Mutating a minibinder against a Xanthomonas AraC/XylS-type protein

The target was an HTH araC/xylS-type domain-containing protein from Xanthomonas phaseoli, possibly a single domain of it.

Target sequence: MPSSETVPLTVVQSVNRALDYIEVNLAGQLSLSLIAGAACVSPFHFQRMFRAVMGETPHAFVLRRRLENALGDISQRSRSPLTDIALSRGFS

Starting minibinder: SEAEERLQRVATEAARLFDAPDSEAARAEALALLRENRGYLTDNSPEVRILRYRLGRLADRFGISPEEIR

Predicted starting complex, target first:
Amino acid sequence: MPSSETVPLTVVQSVNRALDYIEVNLAGQLSLSLIAGAACVSPFHFQRMFRAVMGETPHAFVLRRRLENALGDISQRSRSPLTDIALSRGFS
Amino acid sequence: SEAEERLQRVATEAARLFDAPDSEAARAEALALLRENRGYLTDNSPEVRILRYRLGRLADRFGISPEEIR
Repeated sequence: MPSSETVPLTVVQSVNRALDYIEVNLAGQLSLSLIAGAACVSPFHFQRMFRAVMGETPHAFVLRRRLENALGDISQRSRSPLTDIALSRGFS
Repeated sequence: SEAEERLQRVATEAARLFDAPDSEAARAEALALLRENRGYLTDNSPEVRILRYRLGRLADRFGISPEEIR
């Protein structure tokens, strides 16, 4: 099996790596550098890439996800019915 | 791959509609996109994850309910 060291990740692969890292570490320390490192891209390019793919900055995504986790069990039914499909109910 | 490109194209369309000015036309376009792709909203596959996220946010932005999508 060939080594993948010289093959760049696709944009989708890079964003998915970032999302995995964010979700595993949501309750802990997260910085743009750590998230971008997980995605194997520079922090500057990561922010643009993530915004283009996800529709919001990594900072906004993390903040929103943390808020959703903190309030999800209490306010899930009063926000939007569709957010139940998109929301993780994990809170750590 | 071709499958990943299709998922990315639908996610990009969702992004454009998410950023569109408020209008009944934009909401109708968003609802149409959600209906056409509703199977992804309950698909837990890793390769669909980004698209599911973008579609969920699009629905939330326009106040579109699951009942409307069905």

All structures and binding outcomes here are computed predictions, and none was measured.

1. The first mutant combined N44R, V48T and I50S. The binder's Asn44, in a loop, and Val48, in helix 3, had no steady contact with the target, while its Ile50, also in helix 3, packed against target Val12, Val15, Val53 and Met54. The mutant was far inferior to the starting design by the score and could not be placed reliably. A small, polar serine probably left that hydrophobic patch poorly covered, although the other swaps may have contributed.

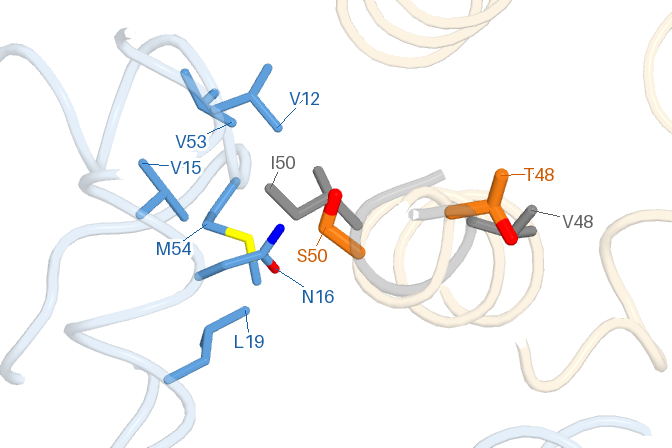
I50S and V48T overlaid on the earlier pose near target Val12, Val15, Val53 and Met54, with old side chains gray, new ones orange and target residues blue. Each close-up shows one of several predicted models, with close polar atoms joined by dashes; some don't hold up in repeat predictions, and the text doesn't count them.

2. D19Q, Y53W and D60N were made on the starting design, still the current lead. Binder Asp19, in helix 1, grazed target Arg51, and binder Asp60 had no lasting partner. Helix 3's Tyr53 lay against target Met54, Phe61 and Arg64 and hydrogen-bonded to Glu56 and Arg64. By the score this mutant was far inferior, with no dependable binding mode. Tryptophan's larger ring may not have fitted the space the tyrosine occupied.

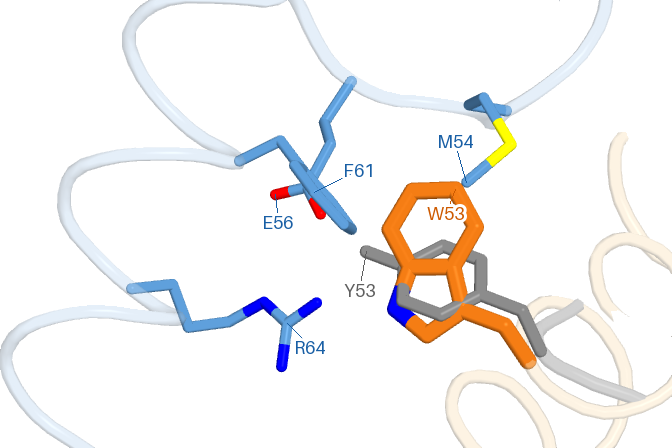
Y53W superimposed on the earlier pose, with target Met54, Glu56, Phe61 and Arg64.

3. R57Q, A59V and D60M all fell in helix 3. The binder's Arg57 formed a salt bridge with target Glu56 but also sat near the like charge of target Arg64; Ala59 and Asp60 made no steady contacts. The result was inferior by the score, and its position on the target was uncertain. Glutamine would remove both the attraction and the repulsion, and the salt bridge may have mattered more.

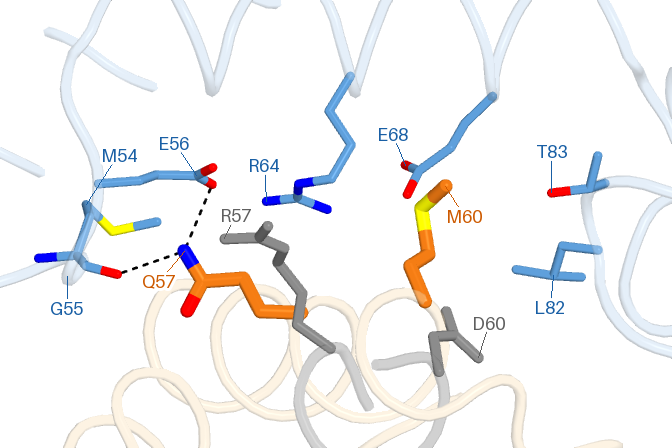
R57Q and D60M, with target residues including Glu56, Arg64, Glu68 and Leu82.

4. R49K, R54F and R57Y replaced three arginines of helix 3. Binder Arg49 rested on target Leu19 and paired with Asp20. Binder Arg54 packed on target Val53 and Met54 and hydrogen-bonded to the backbone from Ala52 to Met54, while Arg57 held the bridge to Glu56. The mutant proved far inferior by the score, and no convincing complex emerged. Lysine kept the charge at 49, but two rigid aromatic rings may have been hard to accommodate where flexible arginines had been.

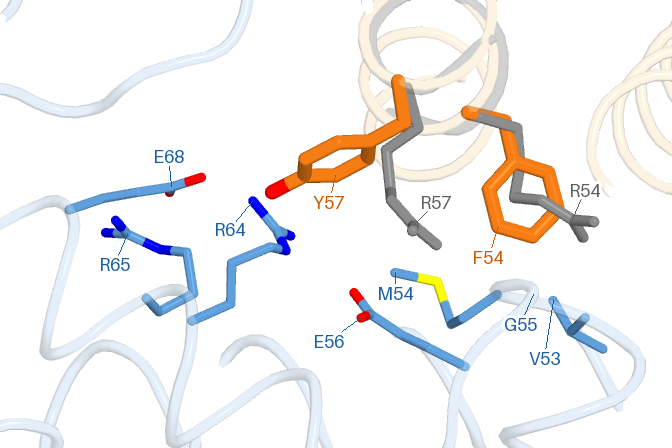
R54F and R57Y laid over the earlier pose, with target Val53, Met54, Glu56 and Arg64.

5. D19E, D60E and P66E introduced glutamates at the edge of the interface. Binder Asp19 brushed target Arg51, Asp60 had no regular contact, and the loop residue Pro66 just reached target Leu82. The mutant was about level with the current lead by the score and was not kept. The new Glu19 grazed target Gly55, Glu60 approached the like charge of target Glu68, and Glu66 found no steady partner. These positions probably contributed little in either form.

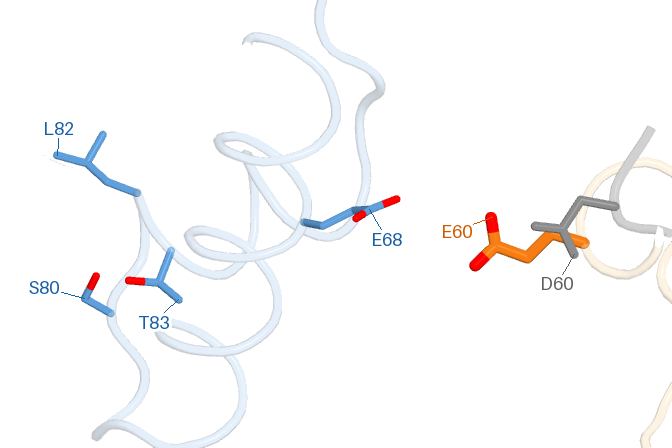
D60E beside target Glu68, Ser80, Leu82 and Thr83.

6. Next came R49Y, Y53F and A59S. Binder Arg49 supplied the salt bridge to target Asp20, Tyr53 hydrogen-bonded to target Glu56 and Arg64, and Ala59 had no steady contact. The score made this mutant far inferior, and its docking was unreliable. It had given up both a charge and a hydroxyl at the interface, so the cost could not be assigned to either.

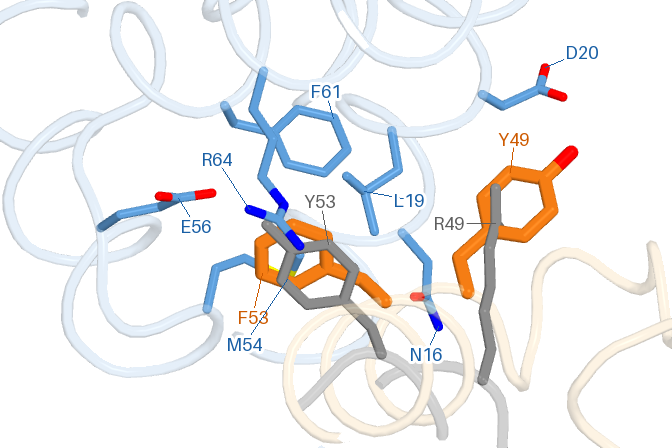
Y53F and R49Y, with target Leu19, Asp20, Met54, Glu56, Phe61 and Arg64.

7. V48T, R54A and G56K again altered helix 3. Binder Val48 and Gly56 had no steady contacts, whereas Arg54 lay on target Val53 and Met54 and hydrogen-bonded to the backbone there. This mutant was far superior by the score and became the current lead, carrying all three swaps forward. Ala54 only brushed target Val53, and Thr48 and Lys56 had no steady partners, but the binder had shifted. In helix 1, Glu4 now packed on target Leu9, Leu7 on Val12 and Gln8 on Thr6. Binder Ile50 lost its contact with target Met54, Tyr53 lost its hydrogen bond to Glu56, and Arg57 was no longer close to Arg64. Removing the long arginine may have let the binder settle with helix 1 engaged, and replacing glycine may have steadied helix 3, but no swap was tested alone.

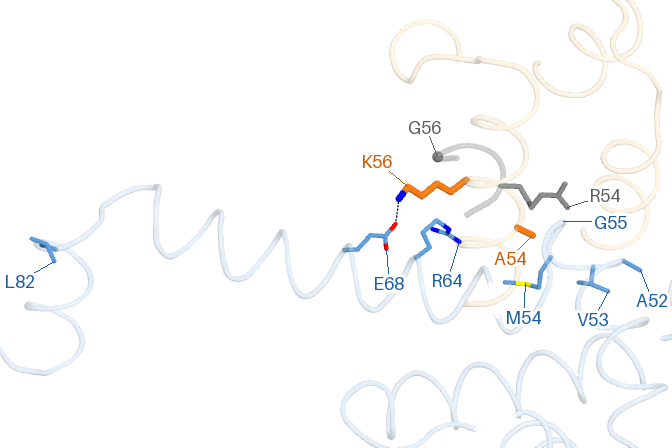
R54A and G56K, with target residues including Ala52, Val53, Met54 and Gly55.

8. L7W, F18L and R57M were made on this new lead. In its pose, binder Leu7 packed on target Val12, Phe18 in helix 1 covered target Val53, Met54 and Gly55, and Arg57 lay along target Gly55 and Glu56. The mutant came out far inferior by the score, without a trustworthy placement. All the replacements were largely nonpolar, which suggested that hydrophobicity alone was not enough: tryptophan may have crowded Val12, while leucine lacked the broad face of a ring.

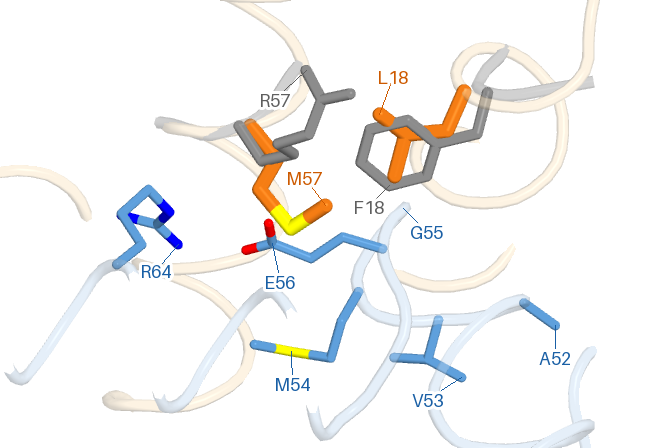
R57M and F18L overlaid on the earlier pose, with target Val53, Met54, Gly55 and Glu56.

9. T12Q, F18L and R49Y touched three separate contacts. Binder Thr12 packed on target Thr6 and hydrogen-bonded to the backbone of Val7, Phe18 lay over target Val53 to Gly55, and Arg49 paired with target Asp20. By the score the mutant was far inferior, and the prediction did not settle on a complex. F18L and R49Y had each appeared in an earlier poor mutant, casting suspicion on the loss of the ring and the salt bridge without isolating either.

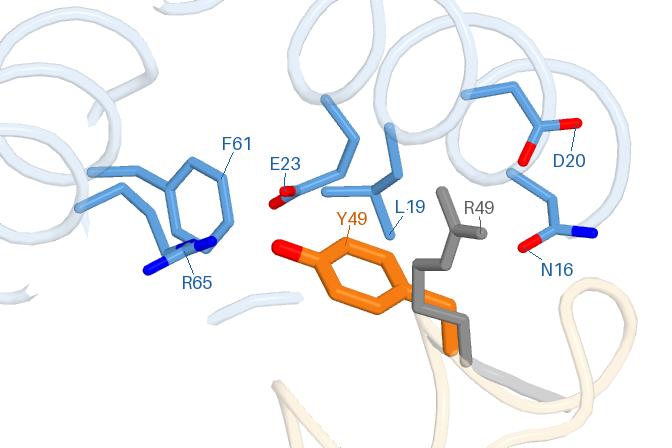
R49Y laid over the earlier pose, with target Asn16, Leu19, Asp20 and Glu23.

10. F18Q was combined with P46G and E47R. Binder Phe18 covered target Val53, Met54 and Gly55, while Pro46 and Glu47, at the start of helix 3, made backbone hydrogen bonds to target Asn16. The outcome was far inferior by the score, with no reliable pose. Glutamine was probably a poor match for the nonpolar patch, and exchanging proline for flexible glycine may have loosened the turn that met Asn16.

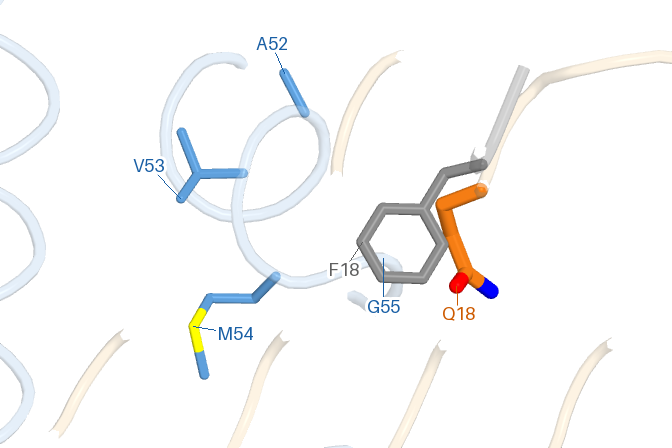
F18Q superimposed on the earlier pose, with target Ala52, Val53, Met54 and Gly55.

11. The next swaps were L7E, A15D and Y53L. Binder Leu7 sat on target Val12, and Ala15 lightly touched target Val7 and Ala52. Since the shift, binder Tyr53 had packed among target Leu19, Met54, Phe61 and Arg65, with a hydrogen bond to Glu23. This mutant was far inferior by the score and could not be docked with confidence. Two carboxylates facing nonpolar residues were a likely liability, and leucine may have underfilled the tyrosine's site.

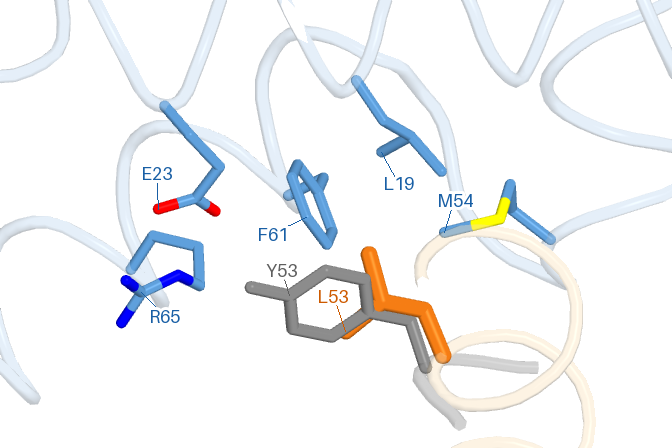
Y53L overlaid on the earlier pose, with target Leu19, Glu23, Met54, Phe61 and Arg65.

12. A11E, F18K and Y53H replaced binder Ala11, which grazed target Val7 and Val12, and the two rings that flanked target Met54, Phe18 and Tyr53. The score placed the mutant far below the current lead. Glu11 and Lys18 made no steady contacts, and His53 packed only on target Met54 and Phe61. Binder Arg49 gained hydrogen bonds to target Asn16 and Ile50 regained Met54, but helix 1 lost the contacts of Glu4 with target Leu9 and Leu7 with Val12, and the bond from Gln8 to the Val7 backbone. Charges on its nonpolar face probably pushed that helix away.

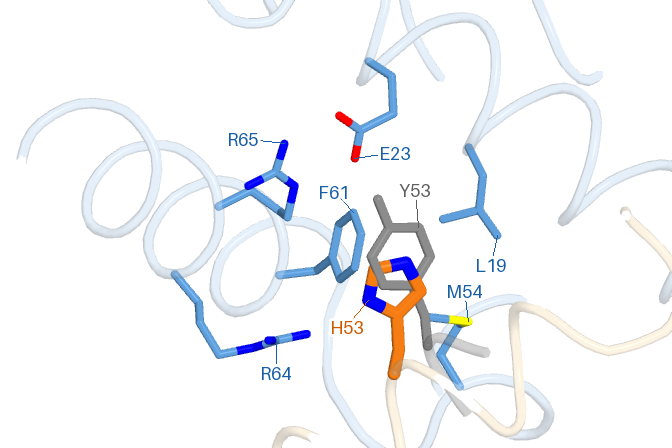
Y53H, with target Leu19, Glu23, Met54, Phe61, Arg64 and Arg65.

13. L7E, Q8H and Y53Q followed. Binder Leu7 packed on target Val12, Gln8 lay against target Thr6 and Leu9 and hydrogen-bonded to the backbone of Val7, and Tyr53 occupied the site by target Met54 and Phe61. The mutant was far inferior by the score, its binding mode unresolved. Glutamine at 53 could still offer hydrogen bonds, but probably could not replace the packing of a ring, and helix 1's contacts were altered at the same time.

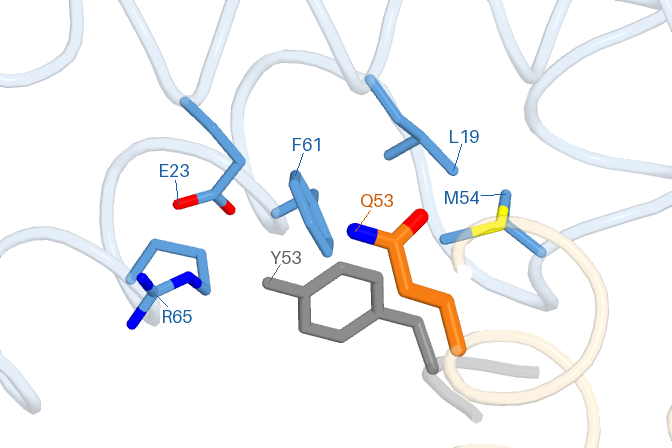
Y53Q laid over the earlier pose, with target Leu19, Glu23, Met54, Phe61 and Arg65.

14. A11L, A15G and I50G changed side-chain size in both contacting helices. Binder Ala11 grazed target Val7 and Val12, Ala15 grazed Val7 and Ala52, and Ile50 nestled among target Val12, Val15, Asn16, Leu19 and Val53. Judged by the score, the mutant was far inferior, and no credible pose was found. Like serine earlier, glycine at 50 presumably left a hole in the middle of the interface, and the two glycines may also have weakened their helices.

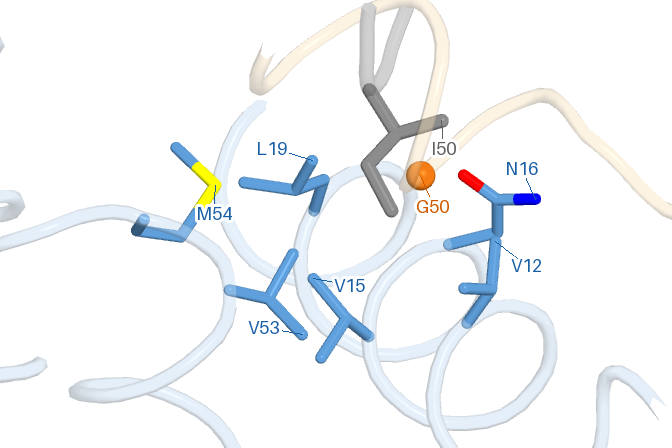
I50G, with target Val12, Val15, Asn16, Leu19, Val53 and Met54.

15. A15F, E47L and Y53I brought in three hydrophobic side chains. Binder Ala15 just reached target Val7 and Ala52, Glu47 made a backbone hydrogen bond to target Asn16, and Tyr53 spanned target Leu19, Met54, Phe61 and Arg65. This combination was far inferior by the score, with an uncertain placement. There may have been no room for phenylalanine at 15, and branched isoleucine was probably a poor stand-in for a flat ring at 53.

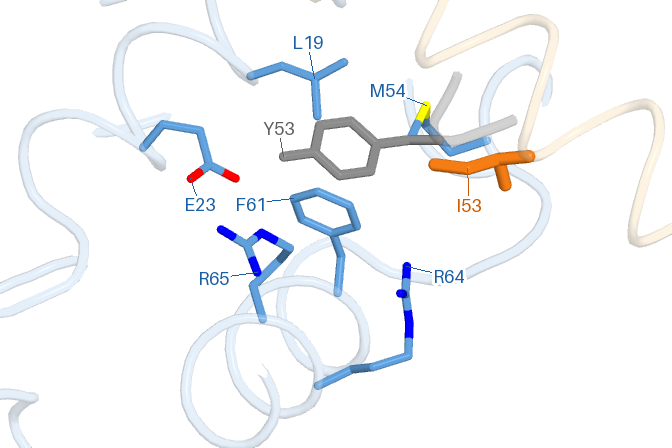
Y53I, with target Leu19, Glu23, Met54, Phe61, Arg64 and Arg65.

16. E4L, Y53E and K56N were tried together. Binder Glu4 packed on target Leu9, Tyr53 lay in its largely hydrophobic site with a hydrogen bond to target Glu23, and Lys56 had no steady contact. By the score the mutant was far inferior, and it lacked a well-defined position on the target. Glutamate at 53 would have put a negative charge near Glu23 and against nonpolar side chains, a cost that nearby Arg65 may not have offset.

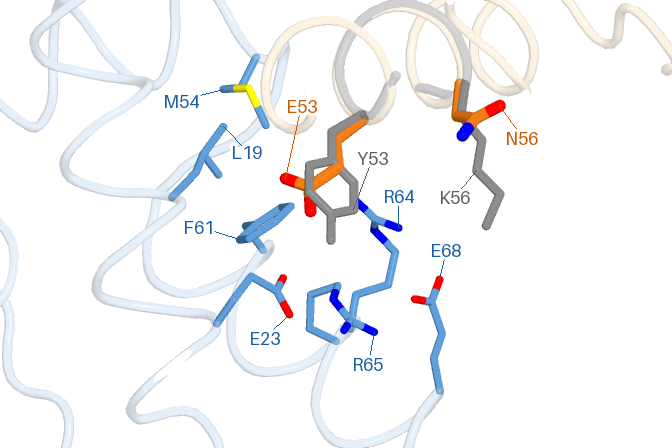
Y53E and K56N overlaid on the earlier pose, with target Glu23, Met54, Phe61, Arg65 and Glu68.

17. L7I, D22P and Y53F replaced binder Leu7, which packed on target Val12, the loop residue Asp22, which had no steady contact, and Tyr53, which hydrogen-bonded to target Glu23. The mutant was superior by the score and became the current lead. Ile7 only brushed Val12 and Pro22 had no steady partner, while Phe53 packed on target Leu19, Glu23, Met54, Phe61 and Arg65. The ring thus seemed to matter more than the hydroxyl in this pose; Y53F had fared badly in mutant 6, but before the shift and alongside R49Y. Proline may have stiffened the loop, though the contacts did not clearly explain the gain.

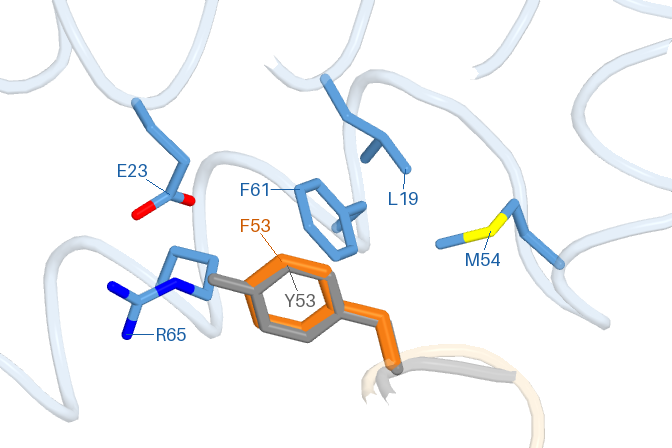
Y53F, with target Leu19, Glu23, Met54, Phe61 and Arg65.

Mutant 17 was the best design overall, far superior to the start by the score and with a confidently predicted interface. It carried V48T, R54A and G56K from mutant 7, together with L7I, D22P and Y53F.

Final sequence: SEAEERIQRVATEAARLFDAPPSEAARAEALALLRENRGYLTDNSPETRILRFALKRLADRFGISPEEIR

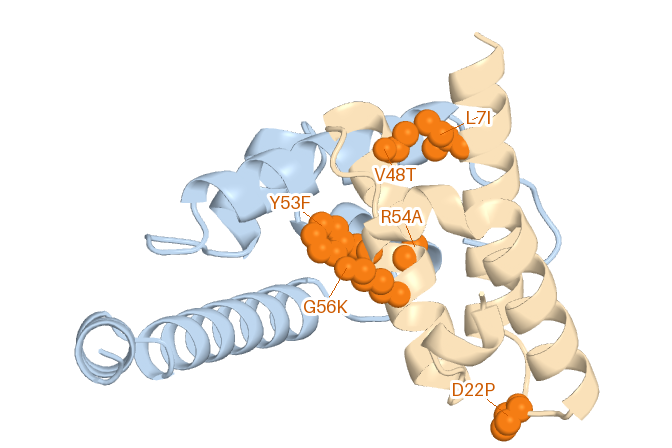
The whole final complex, with the target pale blue, the binder pale orange and the side chains that differ from the start as orange spheres.

The predictions favored a binder that covered the target's hydrophobic face with three well-fitted side chains: Ile50 against target Val12, Val15, Leu19 and Val53, Phe18 over target Val53 to Gly55, and a six-membered aromatic ring at 53 among target Leu19, Met54, Phe61 and Arg65. A small residue at 54 accompanied the preferred pose, in which helix 1 also engaged the target. There, binder Glu4 packed on target Leu9, Gln8 and Thr12 hydrogen-bonded to the backbone of Val7, and Asp19 bonded to Ser3. Around the rim, the best design kept Arg49 paired with target Asp20, Arg57 along target Gly55 and Glu56, and the backbone of helix 3 bonded to target Asn16.

Because swaps always came in groups, the lessons for single positions are inferences. With that limit, the predictions favored keeping binder position 7 aliphatic and positions 11 and 15 as alanines. They argued against charges on that face of helix 1, shrinking Ile50, giving up the ring at 18 or the arginines at 49 and 57, and putting tryptophan, histidine, or an aliphatic or polar chain at 53.